Engineer: The target is the bacterial XisI protein: MDTLDGYRQVIRAVLNPYTQLAYANVDVRNLAAFDADTDQYVILSEGWNGQRHHHGCLIHIEIRNGKVWIQRDGTEDGIATELVAAGISETDIVLGFQEPSVRPHTGFAVA

The starting nanobody, numbered sequentially along its chain, is: QLQLVESGGGLVQAGGSLRLSCTASGFSILMGWFRQGPGKEREFVASIIVPTGYTYYADSVKGRFTISRDNAKNTLYLQMNSLKSEDTAVYYCAAGENVRIRLISRASLYDYWGKGTRVTVSS

This is the structural model for those sequences.
């Protein structure tokens, strides 16, 4: 198994639990949309709070140029920490939601 | 339904070594070993994140035990060195589908379990 195939498996295993989250007092669910052909890994939230439509991206990870890009992270504890603890190298993670000039100060890859 | 079958348990003198094996019927992202000593609750021993090879150990076994996996045989190993009487337990192979690192030592993270293999360490 090459390194990126291992990363793909870990990303799914870290993200899947978020589809089991329950939200109190609203009719909202989380959905996984994983596409290994384009290396797009997304958790969406969708539903209704009364008459208000709730729709958004909770987490968006993609593999781009051999690295794991975190494009959206709406989690309390931070998804990057979970990926590092599961064995994805910090030098292979990019915090894509941060402006490029900030990235050298994060301890992760800049690109 | 993932099936896990442990082997390699037995009687061993303190200071000795033993290697446990666990053959899995399929792939799992997370594999590990737990143990339950006489009159004690089941406790975490070690785990491995299969795709990356990253490992975790309970403090009580660090430096003495090594978890490893043969990917070709779908077999998990626990090499136990410098065994102590307090290592006497039934050892369980476990496997999980999800990774939550703060819960890595919790039995509830693991979905599949073997029947266990007994290790007795005599003084």
């Amino acid at each position: 198994m090459d390194t990126l195939d291992g990363y793909r498996q870990v990303i799914r295993a870290v993200l899947n639990p978020y589809t089991q989250l329950a939200y109190a007092n609203v009719d909202v669910r989380n959905l996984a949309a994983f596409d290994a052909d384009t290396d797009q890994y997304v958790i969406l939230s969708e539903g209704w709070n009364g008459q208000r439509h709730h729709h958004g991206c909770l987490i968006h990870i993609e593999i781009r140029n051999g690295k794991v890009w975190i494009q959206r992270d709406g989690t309390e504890d931070g998804i990057a920490t979970e990926l590092v603890a599961a064995g994805i190298s910090e030098t292979d993670i990019v915090l894509g939601f941060q402006e490029p000039s900030v990235r050298p100060h994060t301890g992760f890859a800049v690109a | 339904q993932l099936q896990l079958v442990e082997s390699g348990g037995g009687l061993v003198q303190a200071g000795g070594s033993l290697r446990l094996s666990c053959t899995a019927s399929g792939f799992s992202i997370l594999m590990g070993w737990f143990r339950q000593g006489p009159g004690k609750e089941r406790e975490f021993v070690a785990s491995i994140i299969v795709p990356t090879g990253y490992t975790y150990y309970a403090d009580s076994v660090k430096g003495r035990f090594t978890i490893s996996r043969d990917n070709a045989k779908n077999t998990l190993y626990l090499q136990m060195n410098s065994l102590k009487s307090e290592d006497t337990a039934v050892y369980y192979c476990a496997a999980g589908e999800n990774v939550r690192i703060r819960l890595i030592s919790r039995a509830s993270l693991y979905d599949y379990w073997g029947k266990g293999t007994r290790v007795t360490v005599s003084s």

Analyst: All structures and binding outcomes here are computed predictions, not measurements.

Engineer: The binder's P51 rests against G6, Q9 and V10 on a target helix. Is P to S at position 51 a help, a hindrance, or neither for binding?

Analyst: A predicted hindrance. S51 hydrogen-bonds to the backbone of target G6 and still meets Q9, but loses V10, while binder I101 gains target A86. The new bond probably cannot make up for the nonpolar fit of the proline ring.

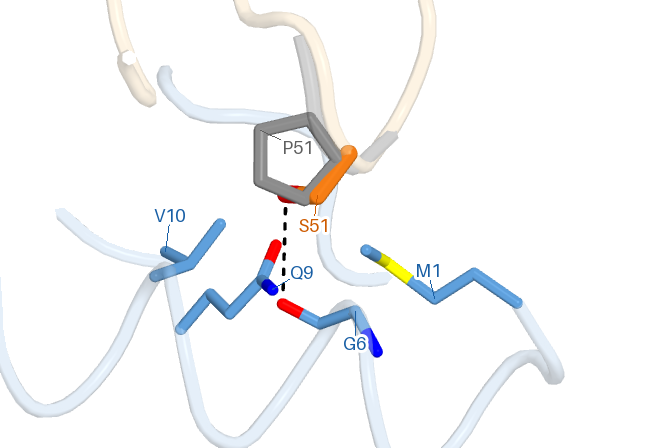
P to S at position 51, with the old side chain gray, the new one orange, and target M1, G6, Q9 and V10 blue. Each close-up shows one of several predicted models, with close polar atoms joined by dashes; the text follows the consensus of the predictions, so the two can differ.

Engineer: Binder E97 only grazes target A13. With E to D at position 97, would binding suffer?

Analyst: No, it is predicted to hold steady. D97 grazes A13 too, so shortening this marginal side chain while keeping its charge seems to matter little. The starting design remains the baseline.

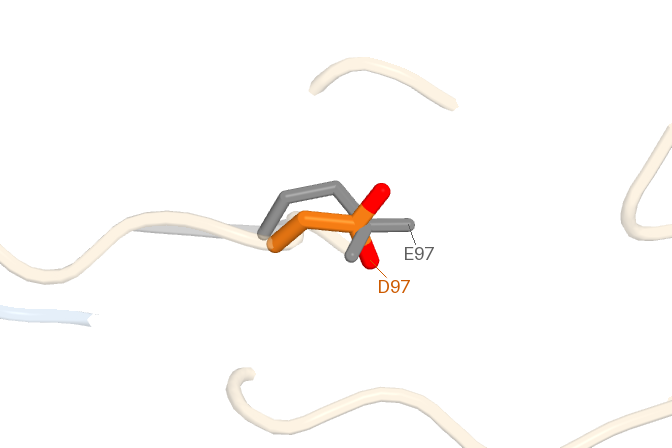
E to D at position 97, with no target residue close enough to be drawn.

Engineer: Binder R100 lies against target P17. Is the effect of R to W at position 100 on affinity positive, negative, or null?

Analyst: Negative, in the prediction. W100 keeps P17 and reaches target L21, but binder I101 loses its backbone hydrogen bond to target E82. The rigid, bulky ring may be awkward to accommodate despite its extra reach.

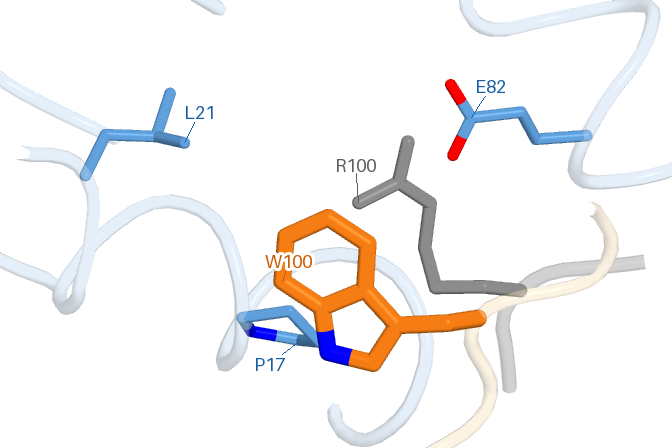
R to W at position 100, with target P17, L21 and E82.

Engineer: Back to binder P51, which touches target G6, Q9 and V10. Up, down, or flat: how does P to V at position 51 affect binding?

Analyst: Down, by a large predicted margin. V51 touches target M1 and G6, leaving Q9 and V10. Since both serine and valine fall short, proline's particular shape and backbone constraint probably matter more than simply being nonpolar.

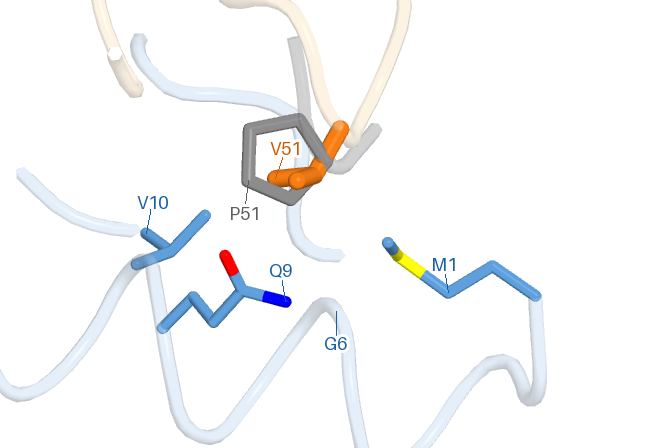
P to V at position 51, with target M1, G6, Q9 and V10.

Engineer: Binder Y54 sits against target A86 and G87, where a helix gives way to a loop. Is Y to K at position 54 affinity-enhancing, affinity-reducing, or affinity-neutral?

Analyst: Affinity-enhancing, as modelled, and this variant becomes the baseline. K54 touches the same two residues, so the contacts don't explain the gain. One possibility is that a positive charge suits the partial negative charge at a helix's C-terminal end.

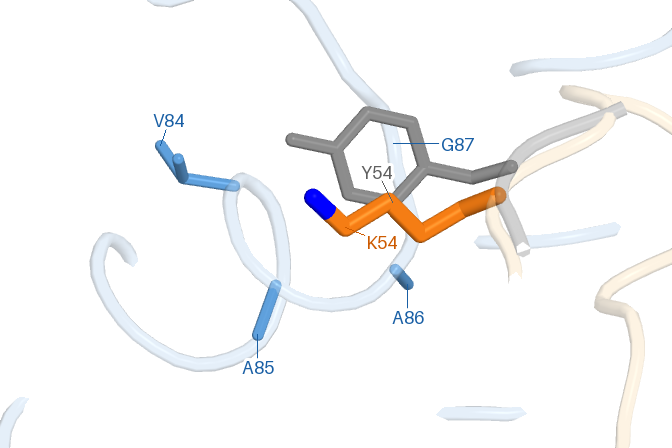
Y to K at position 54, with target V84, A85, A86 and G87.

Engineer: Binder V99 contacts target A13 and V14, with a backbone-to-backbone hydrogen bond to A13. Would you expect V to I at position 99 to loosen the binder's hold?

Analyst: No, the predicted hold tightens. I99 keeps those interactions and adds target V10 and A86, while binder I101 settles against target E82. The extra carbon probably fills nonpolar space between the target's helices. I99 joins K54 in the baseline.

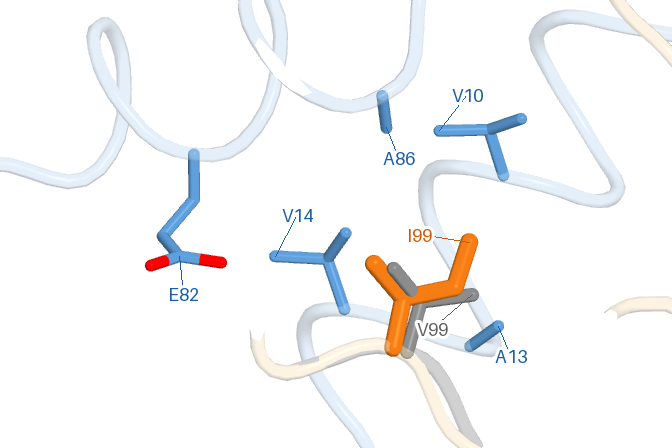
V to I at position 99, with target V10, A13, V14, E82 and A86.

Engineer: Binder I49 also touches target A86. What is your verdict on I to M at position 49: a help, a hindrance, or neither?

Analyst: A hindrance to predicted binding. M49 still meets A86, but in the binder I99 loses that contact and I101 gains it. A longer, more flexible side chain may disturb the packing that branched isoleucine supports.

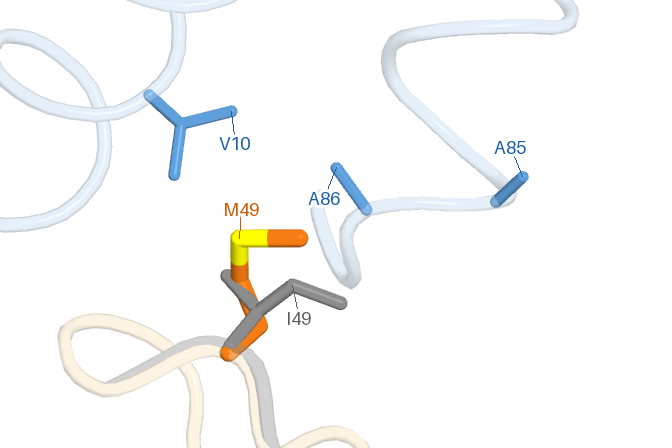
I to M at position 49, with target V10, A85 and A86.

Engineer: In the baseline, binder T52 touches target Y7 and G87 and hydrogen-bonds to the backbone of A86. Would binding suffer with T to I at position 52?

Analyst: Yes, it is expected to suffer. I52 keeps Y7 and G87 and adds target V10, but has no hydroxyl for the hydrogen bond. Binder P51 also loses V10, and binder I99 loses A86. Isoleucine likely both removes a polar anchor and crowds its neighbours.

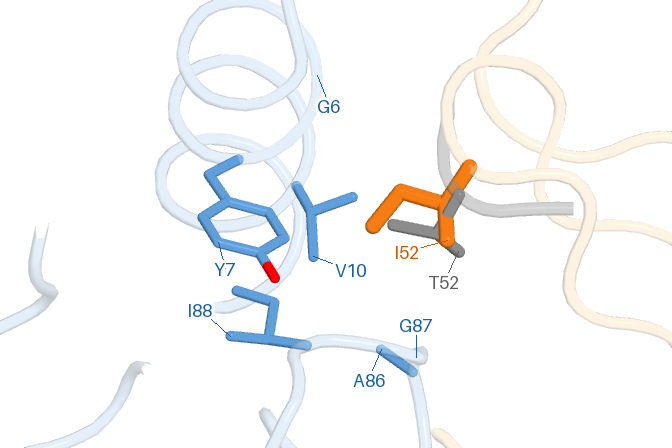
T to I at position 52, with target G6, Y7, V10, A86, G87 and I88.

Engineer: Binder R102 forms a salt bridge with target D77. Is the effect of R to K at position 102 positive, negative, or null?

Analyst: Essentially null for computed affinity. K102 makes the same salt bridge, which suggests either positive side chain serves. The baseline keeps R102.

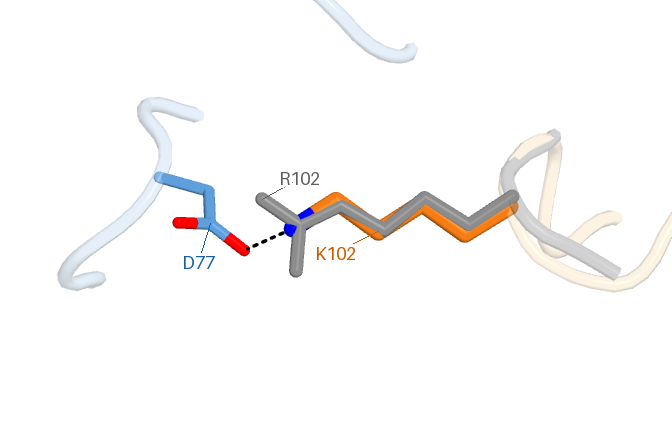
R to K at position 102, with target D77.

Engineer: Take binder R100 again, resting on target P17. Does R to Y at position 100 send binding up or down, or leave it flat?

Analyst: Down, according to the prediction. Y100 leaves P17 and only brushes target E82. Tryptophan keeps P17 and also fares worse, so the shared problem may be fitting a large aromatic ring here.

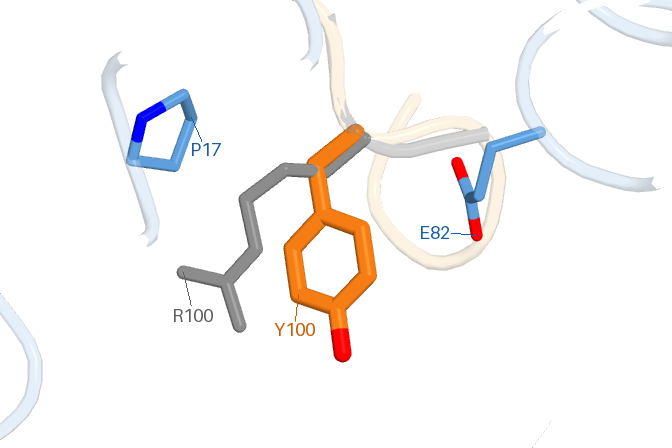
R to Y at position 100, with target P17 and E82.

Engineer: Binder I101 touches target E82 and A85, and its backbone hydrogen-bonds to E82. Categorise I to Y at position 101: affinity-enhancing, affinity-reducing, or affinity-neutral.

Analyst: Affinity-neutral, as computed. Y101 no longer lies against E82 but keeps the hydrogen bond and the A85 contact. A bond made through the backbone can survive a change of side chain, which may explain the tolerance. I101 stays.

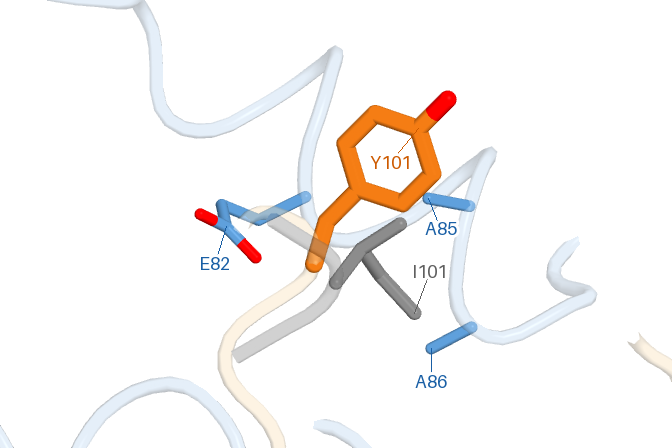
I to Y at position 101, with target E82, A85 and A86.

Engineer: Binder K54 contacts target A86 and G87. Would the reverse substitution, K to Y at position 54, loosen the baseline's hold?

Analyst: Yes, the modelled hold loosens. Y54 keeps both contacts and even adds target A85, so touching more residues is no guarantee of improvement. Both comparisons favor lysine, possibly for its charge, and K54 stays.

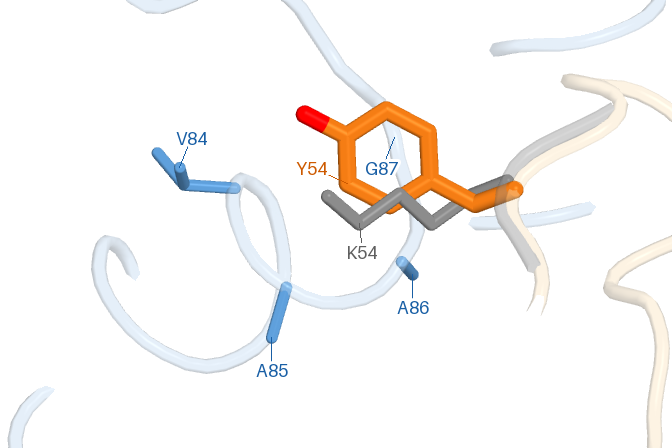
K to Y at position 54, with target V84, A85, A86 and G87.

Engineer: Binder I29 lies against Q9 and A13, a turn apart on a target helix. Is I to L at position 29 a help, a hindrance, or neither?

Analyst: A large hindrance to predicted binding. L29 keeps Q9 but loses A13, and binder I101 no longer packs against target E82. Leucine is the same size as isoleucine but branches farther from the backbone, so this site appears to depend on exact shape.

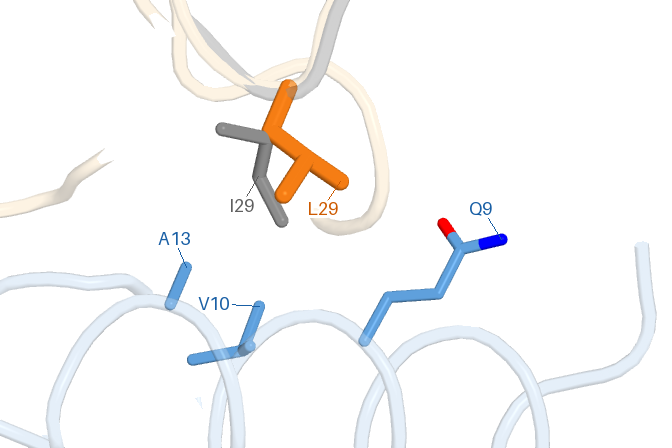
I to L at position 29, with target Q9, V10 and A13.

Engineer: Binder F27 leans on target Q9. If F to L at position 27 were made, would binding suffer?

Analyst: No, predicted binding stays about level. L27 has no consistent contact with the target, which suggests that the ring's contact contributes little. The baseline keeps F27.

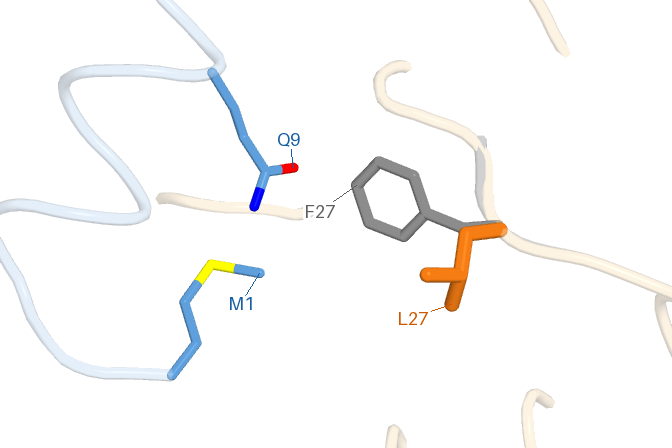
F to L at position 27, with target M1 and Q9.

Engineer: Binder R100 still sits on target P17. Is the effect of R to I at position 100 on affinity positive, negative, or null?

Analyst: Positive, in the prediction, and I100 enters the baseline. It keeps P17, yet binder I101 loses both its hydrogen bond and its packing with target E82, and binder R102 loses its salt bridge to target D77. The contacts alone don't explain the gain. A compact nonpolar side chain may suit the proline ring better than arginine or an aromatic does. The tryptophan variant loses the same hydrogen bond, so that loss alone is unlikely to account for its decline.

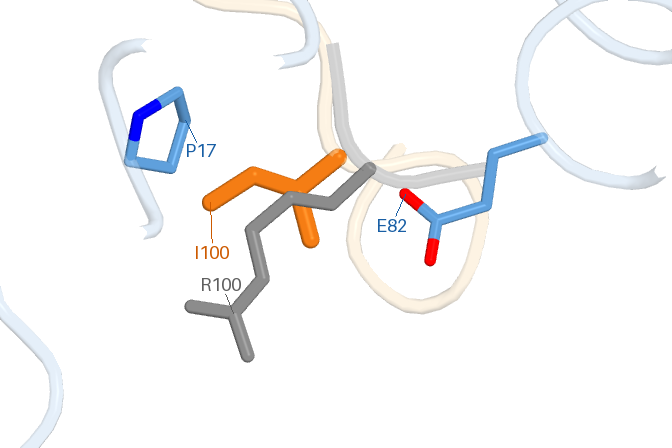
R to I at position 100, with target P17 and E82.

Engineer: Binder I99 touches target V10, A13, V14 and A86, with its backbone bonded to A13. Up, down, or flat for I to L at position 99?

Analyst: Flat, for modelled binding. L99 loses A86 but keeps the rest, including the hydrogen bond. Isoleucine's advantage over valine may therefore owe more to added bulk and reaching V10 than to A86. I99 stays.

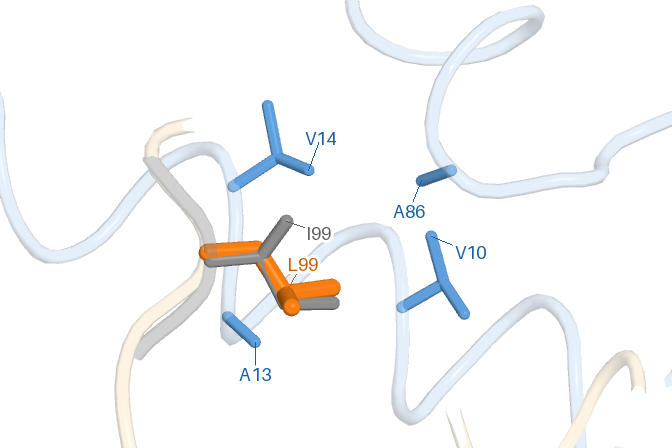
I to L at position 99, with target V10, A13, V14 and A86.

Engineer: In the current baseline, binder F27 touches target M1 as well as Q9. On this background, is F to L at position 27 affinity-enhancing, affinity-reducing, or affinity-neutral?

Analyst: It is again predicted to be affinity-neutral, and F27 stays. L27 makes no lasting target contact, and binder I29 loses target A13. That loss is tolerated here, so it probably isn't the whole reason leucine fares so poorly at position 29.

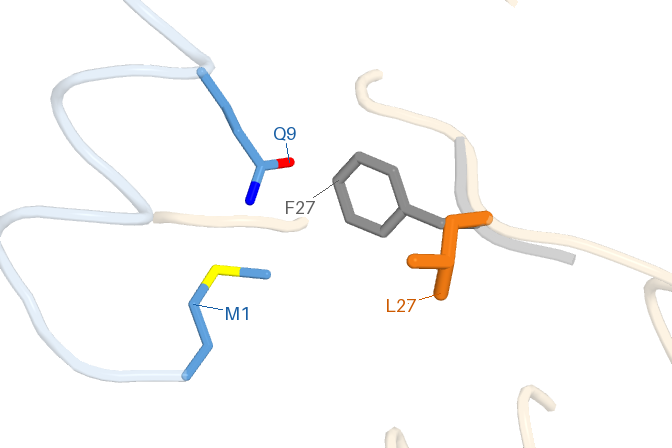
F to L at position 27, with target M1 and Q9.

Engineer: Which design ranks best overall?

Analyst: The one combining Y to K at position 54, V to I at position 99 and R to I at position 100. Its predicted binding is far better than the starting design's, and its interface is modelled with confidence. Its sequence is: QLQLVESGGGLVQAGGSLRLSCTASGFSILMGWFRQGPGKEREFVASIIVPTGKTYYADSVKGRFTISRDNAKNTLYLQMNSLKSEDTAVYYCAAGENIIIRLISRASLYDYWGKGTRVTVSS

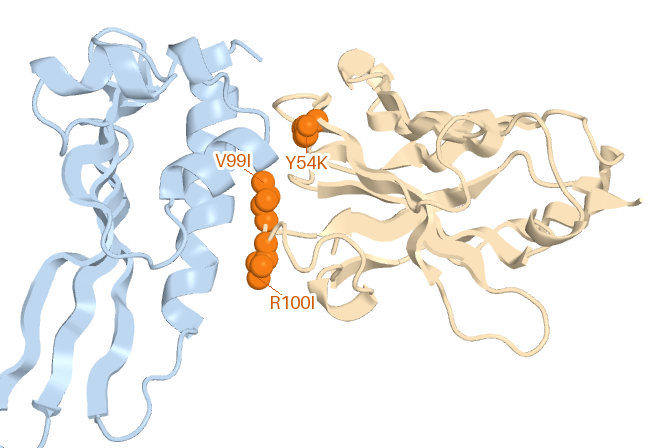
The whole final complex, with the target pale blue, the binder pale orange and the side chains that differ from the start as orange spheres.

Engineer: What does this target want from a binder?

Analyst: The predictions favor closely fitted, mostly nonpolar side chains along the target helix from G6 to P17. In the binder, that means isoleucine at 29 and proline at 51, where substitutions bring the largest setbacks. Position 99 does best with isoleucine or leucine, reaching target V10 while its backbone bonds to A13. Isoleucine is favored at 100, where it joins binder N98 against target P17.

Around target A85, A86 and G87, they favor a mix of packing and polar groups: isoleucine at binder position 49, lysine over tyrosine at 54, and threonine at 52 to hydrogen-bond to the target backbone. Binder Y56 also bonds to that backbone, at A85, though no variant tests it. Binder positions 27, 97, 101 and 102 tolerate the substitutions tried.

The predictions argue against large aromatics at 100, serine or valine at 51, leucine at 29, methionine at 49, and trading the hydroxyl at 52 for nonpolar bulk. On this surface, they appear to reward a side chain's fit more than the number of residues it touches.